# Design review: a minibinder against SecB

The target is the bacterial preprotein translocase subunit SecB.

Target sequence: MMKDAVSVLRFHTYSVDEMIYRRNYEFFSSEQEIELDFHLEAKAILSDGNDKSIIILTCKIFSDDFEKNNAPFYLKTTVRGFFTCSEGVNIEDFQFHGMAILLPYVRSIITSFTAQSGINPVILPPINVYKVFGKSETE

Starting binder: QPPLSEDEQREFTASVRNSATVTTEILGARIRFRLRRDPDGNVTLLDAEVEEASVRVERTRNPQ

All structures and binding changes described here are computational predictions, not experimental observations.

## I31F + L45M

The binder bearing I31F + L45M is predicted to engage SecB about as tightly as the starting design, which remains the parent. On the binder's first strand, F31 keeps isoleucine's contacts with target F38 and I127 and adds V132. On the second, M45 rests against target P125 as leucine does. The extra reach brings no net benefit.

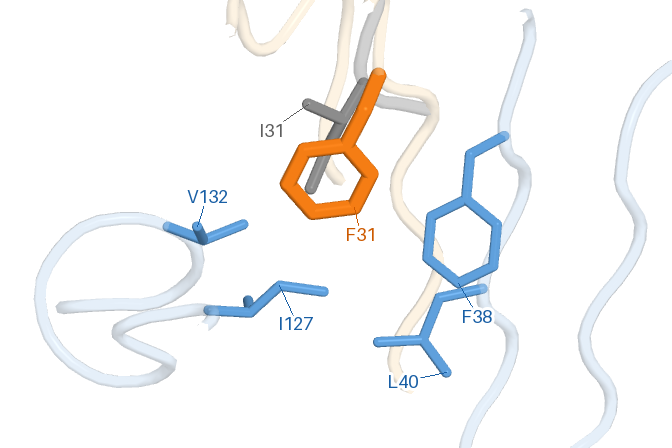
I31F near target F38, I127 and V132, with the old side chain gray, the new one orange and target residues blue. Each close-up shows one of several predicted models, with close polar atoms joined by dashes; only those that persist from model to model count as bonds in the text.

## E25Q

In the E25Q mutant, predicted recognition of SecB is essentially intact, and the parent stays. This first-strand residue still pairs with the backbone of target A44 and lies against I91 and Q95, while its new amide hydrogen-bonds to Q95. The negative charge appears dispensable.

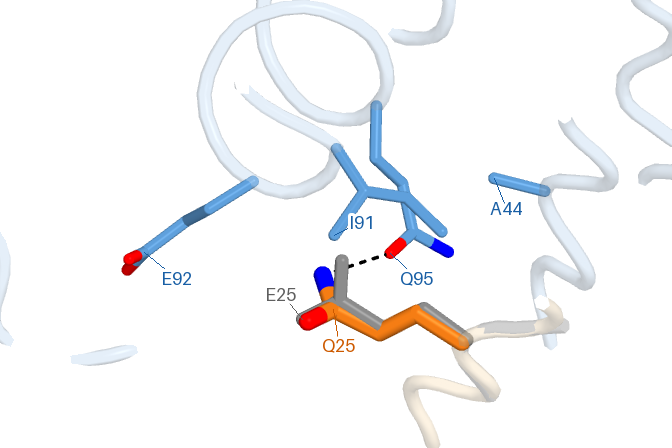
E25Q beside target A44, I91, E92 and Q95.

## V22L + A29W

For V22L + A29W, the computed verdict is strongly unfavorable, and both first-strand swaps are dropped. In the parent, V22 only grazes target I45 and L46, while A29 pairs with target L40 and sits against F133. The mutant cannot be placed reliably on SecB. Tryptophan may overfill the alanine's space, but neither swap is tested alone.

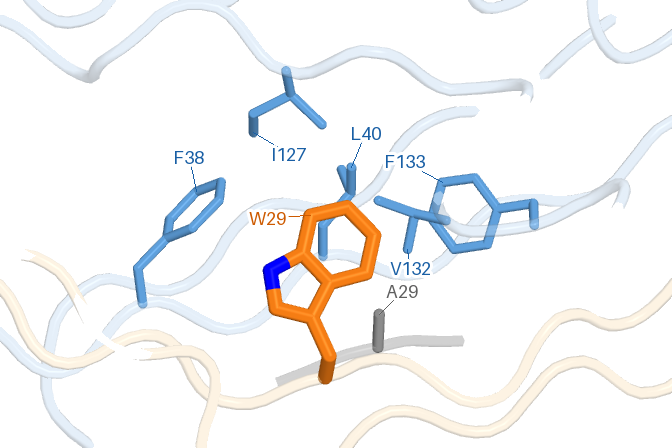
A29W among target F38, L40, I127, V132 and F133.

## E25K + A53L

With E25K + A53L, predicted affinity rises, and this mutant becomes the parent. On the second strand, L53 touches target V132 as well as the F133 that alanine reaches. K25 keeps its backbone pairing with target A44 and replaces a negative charge near target E92. Better hydrophobic coverage and a better charge match are both plausible causes.

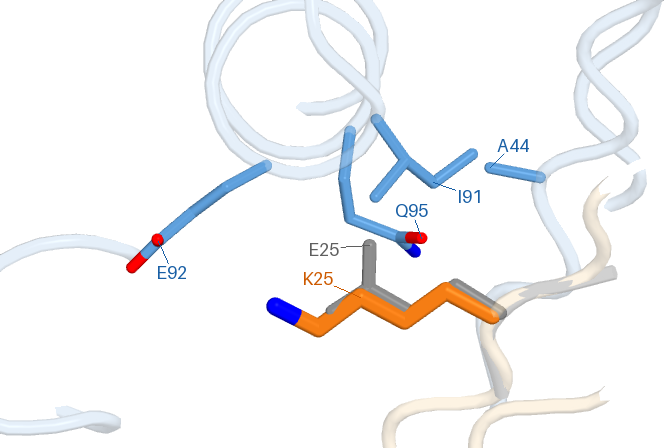
E25K beside target A44, I91, E92 and Q95.

## T23I + L35F

The binder carrying T23I + L35F is expected to hold SecB more tightly than the parent does, and both swaps carry forward. Each retains its first-strand backbone pairing. I23 meets target I91 just as threonine does, whereas F35 extends leucine's contact with target L36 to include P125. That makes the ring the likelier contributor, though this pair alone cannot establish it.

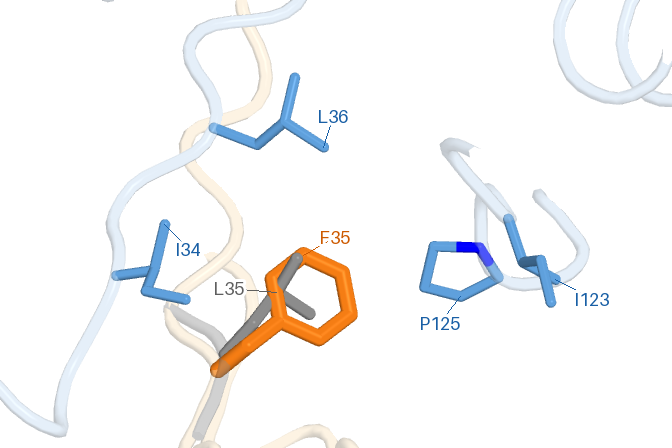
L35F near target I34, L36, I123 and P125.

## L27H + L46F

Modelled recognition is about the same with L27H + L46F, so neither is kept. On the first strand, H27 stays against target F96 and F133 but loses leucine's contact with Q95. On the second, F46 simply takes over the contact with target E33, an acidic partner with little to offer a larger hydrophobe.

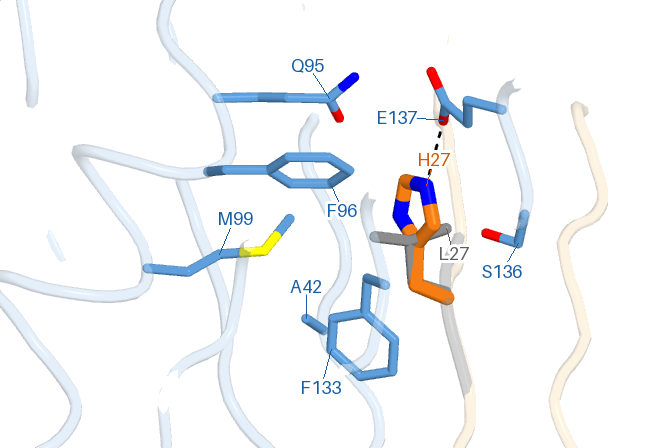
L27H among target Q95, F96, M99 and F133.

## L27F + E52Y

The predicted verdict on L27F + E52Y is neutral, leaving the parent in place. F27 adds target M99 and E137 to leucine's contacts. Second-strand E52 only brushes target H39, and Y52 finds no lasting partner. Filling more space at binder position 27 is not enough, at least in this combination.

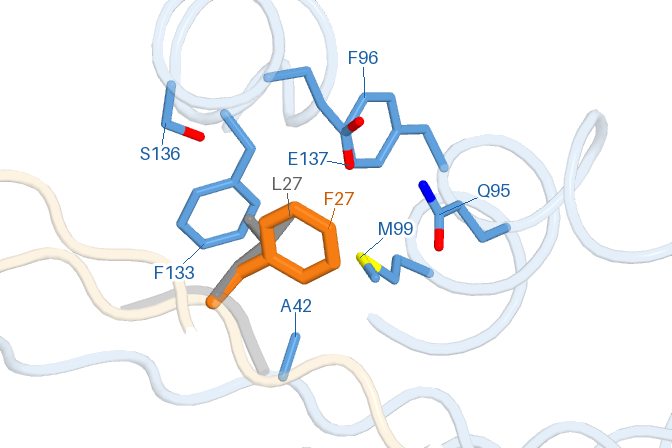
L27F among target Q95, F96, M99, F133 and E137.

## K25Y

For K25Y, computed affinity falls sharply, and the parent keeps lysine. The binder shifts: residue 25 pairs with target A42 instead of A44, and its ring lies against target F96, M99 and F133, hydrogen-bonding to Q95 and E137. This is the site binder L27 occupies in the parent. Tyrosine seems to pull the strand out of register, at a cost its new contacts cannot repay.

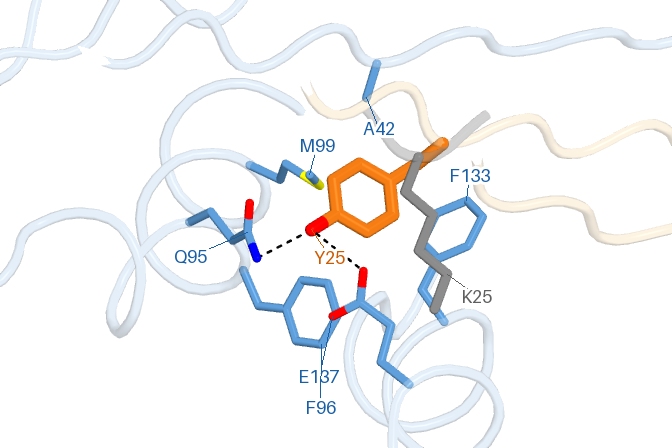
K25Y near target A42, Q95, F96 and E137, with the old binder laid onto the new pose.

## F35K

The F35K binder is predicted to engage SecB far less tightly than the parent, and is set aside. F35 pairs with the backbone of target I34 and covers L36 and P125. Lysine loses all of this, only skimming target E33 and I34. A nonpolar side chain probably anchors this end of the strand.

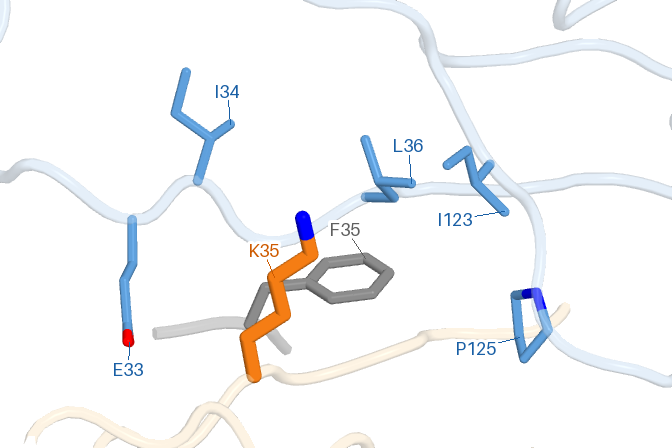
F35K near target E33, I34, L36 and P125.

## I23V

In the I23V mutant, modelled recognition holds steady, and isoleucine stays. Valine preserves the backbone pairing with target L46 but, being one carbon smaller, no longer reaches target I91. That contact appears to matter little, which supports L35F as the main source of the earlier joint gain.

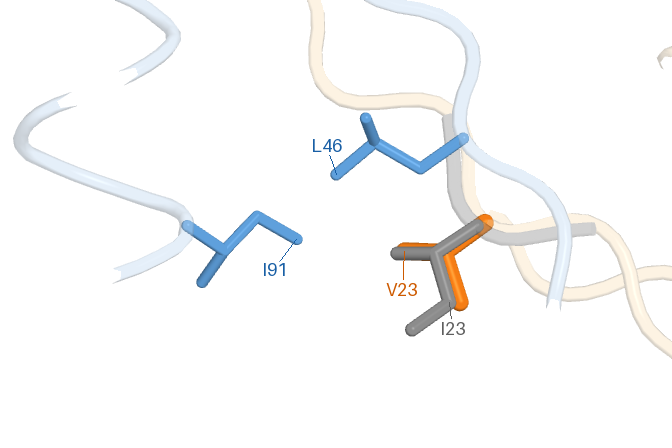
I23V beside target L46 and I91.

## I26N + L53A

For I26N + L53A, the predicted binding verdict is unfavorable, and the parent is retained. First-strand I26 lies across target E41 and K43, whose long side chains offer nonpolar stems, while asparagine hardly makes contact. A53 gives up target V132. Both swaps remove packing, so either could account for the loss.

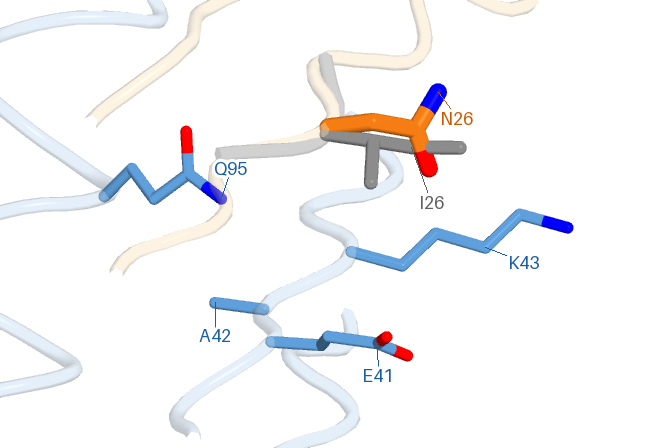
I26N near target E41, A42 and K43.

## L27Y

With L27Y, predicted affinity rises over the parent's, making this the new parent. Y27 keeps the pairing with target A42 and the contacts with Q95, F96 and F133. It also reaches target M99 and E137 and hydrogen-bonds to Q95 and E137. Phenylalanine, tried alongside E52Y, touches the same residues without a gain, so the hydroxyl probably makes the difference. Unlike Y25, this tyrosine reaches the site with the strand in register.

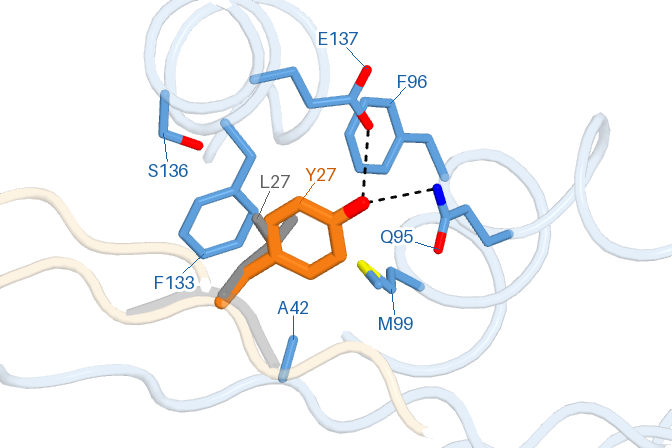
L27Y among target Q95, F96, M99, F133 and E137.

## V22R + G28M

The binder bearing V22R + G28M is expected to grip SecB less tightly than the parent, and neither swap survives. Both first-strand positions go from glancing contact to packing, R22 against target I45 and M28 against target E41. These added contacts do not explain the decline.

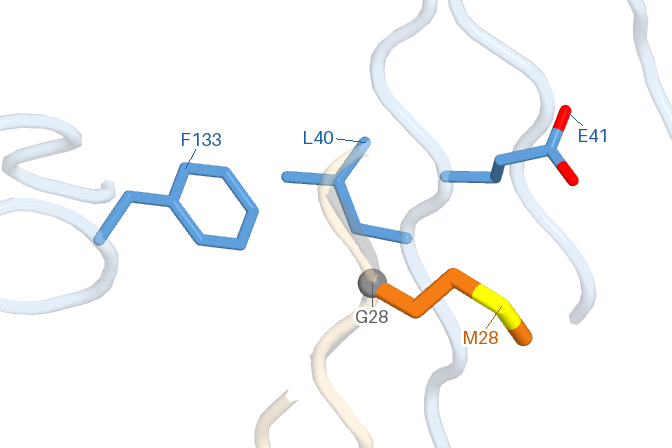
G28M beside target L40, E41 and F133.

## Y27K + F35L

Computed recognition is much poorer with Y27K + F35L, so both aromatics stay. K27 loses the pairing with target A42 and all of tyrosine's packing and hydrogen bonds, ending up just within reach of target E41. L35 remains paired but lets go of target P125. The disruption looks greater at position 27, although both swaps may contribute.

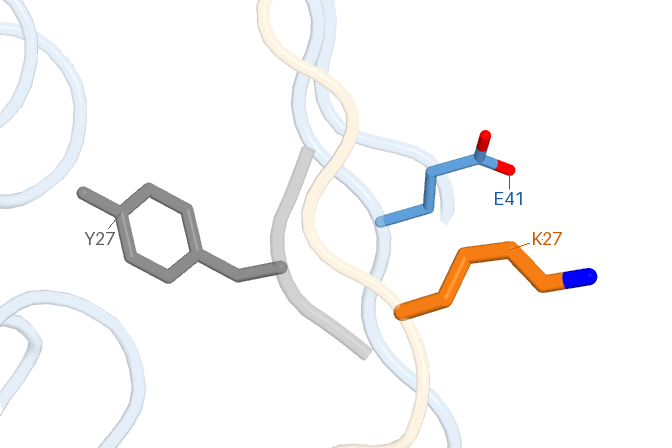
Y27K near target E41, with the old binder laid onto the new pose.

## T13I

The modelled verdict on T13I is neutral, and the parent is unchanged. In the binder's helix, threonine touches target I54, and isoleucine adds R80 and F82. The broader contact brings no clear gain, suggesting that packing here is not limiting.

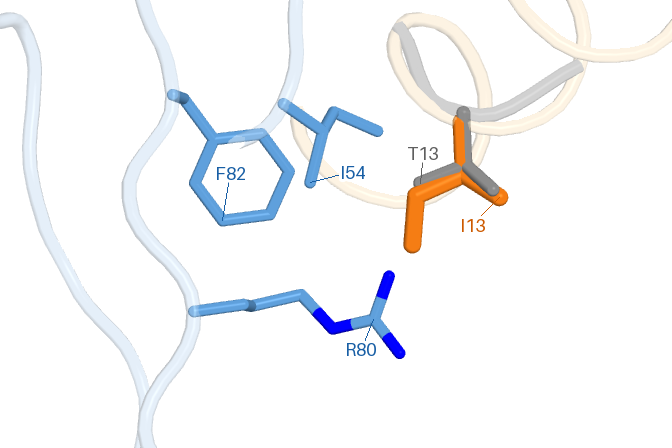
Binder T13I near target I54, R80 and F82.

## L45W + L46Y

For L45W + L46Y, predicted affinity stays about level, and both second-strand leucines remain. W45 meets only target P125, as leucine does, while Y46 trades packing against target E33 for a hydrogen bond to it. Binder R34 moves its salt bridge from target E33 to E35, so the interactions seem mostly rearranged.

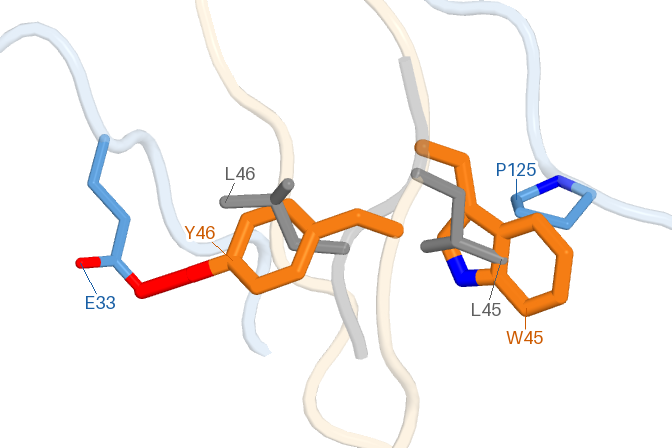
L45W and L46Y beside target P125 and E33.

## F12I + F33W

The F12I + F33W binder is predicted to bind less tightly than the parent, and is dropped. In the helix, I12 keeps target K52, I54, F82 and T84 and adds H12, but binder L4 loses its hold on target H12, T13 and F82. On the first strand, W33 adds target L124 to phenylalanine's L36, F38, P125 and I127. A disturbed N-terminal loop or crowding by the larger ring could be responsible.

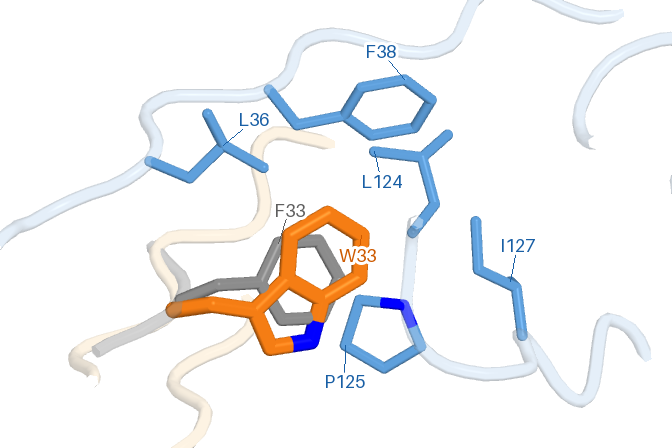
F33W among target L36, F38, L124, P125 and I127.

## K25E + F33D

In the K25E + F33D mutant, modelled recognition is far poorer, and the parent stands. E25 turns a salt bridge with target E92 into a meeting of like charges. D33 puts a carboxylate on a hydrophobic patch and loses target L36 and I127, while binder F35 and L45 both leave target P125. Since the starting design tolerates E25, F33D is probably the larger liability, though it is not isolated.

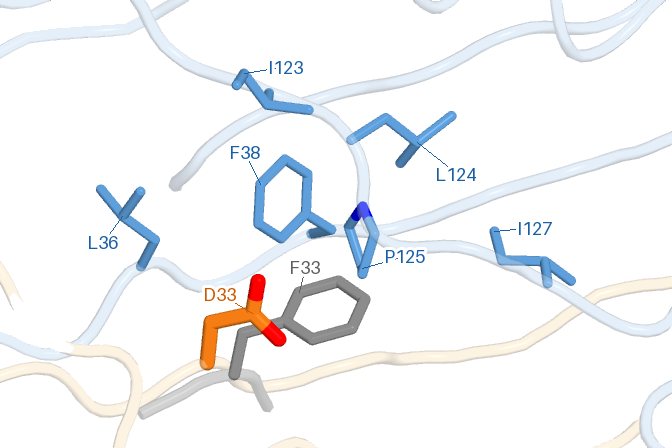
F33D among target L36, F38, P125 and I127.

## T23I + E25K + L27Y + L35F + A53L

The best design overall carries these five swaps. It is predicted to bind far better than the starting design, with a confidently modelled interface.

Final binder: QPPLSEDEQREFTASVRNSATVITKIYGARIRFRFRRDPDGNVTLLDAEVEELSVRVERTRNPQ

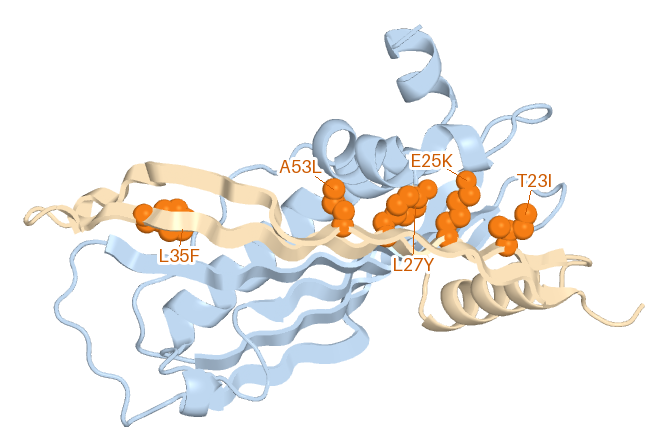
The final complex, with SecB pale blue, the binder pale orange and side chains that differ from the start as orange spheres.

## What SecB wants from a binder

The predictions favor a long strand, binder residues 21 to 37, paired backbone to backbone with target D48 through Q32. Alongside it, helix residues F12 and V16 cover the surface around target K52 and I54.

Three aromatic positions appear central. Position 27 favors tyrosine, with its ring against target F96, M99 and F133 and hydrogen bonds to Q95 and E137. Positions 33 and 35 do best with phenylalanine over target L36 and P125. Lysine at 25, near target E92, and leucine at 53, against target V132 and F133, are favored as a pair.

The predictions argue against charge at binder positions 27, 33 and 35, most directly at 35, and against tyrosine at 25, which shifts the register. Paired swaps also suggest keeping position 29 small, 26 hydrophobic and F12 in place, and avoiding V22R + G28M. Larger side chains at 13, 31, 45 and 46 are tolerated without predicted benefit, so touching more of SecB is not in itself a reason to keep a swap.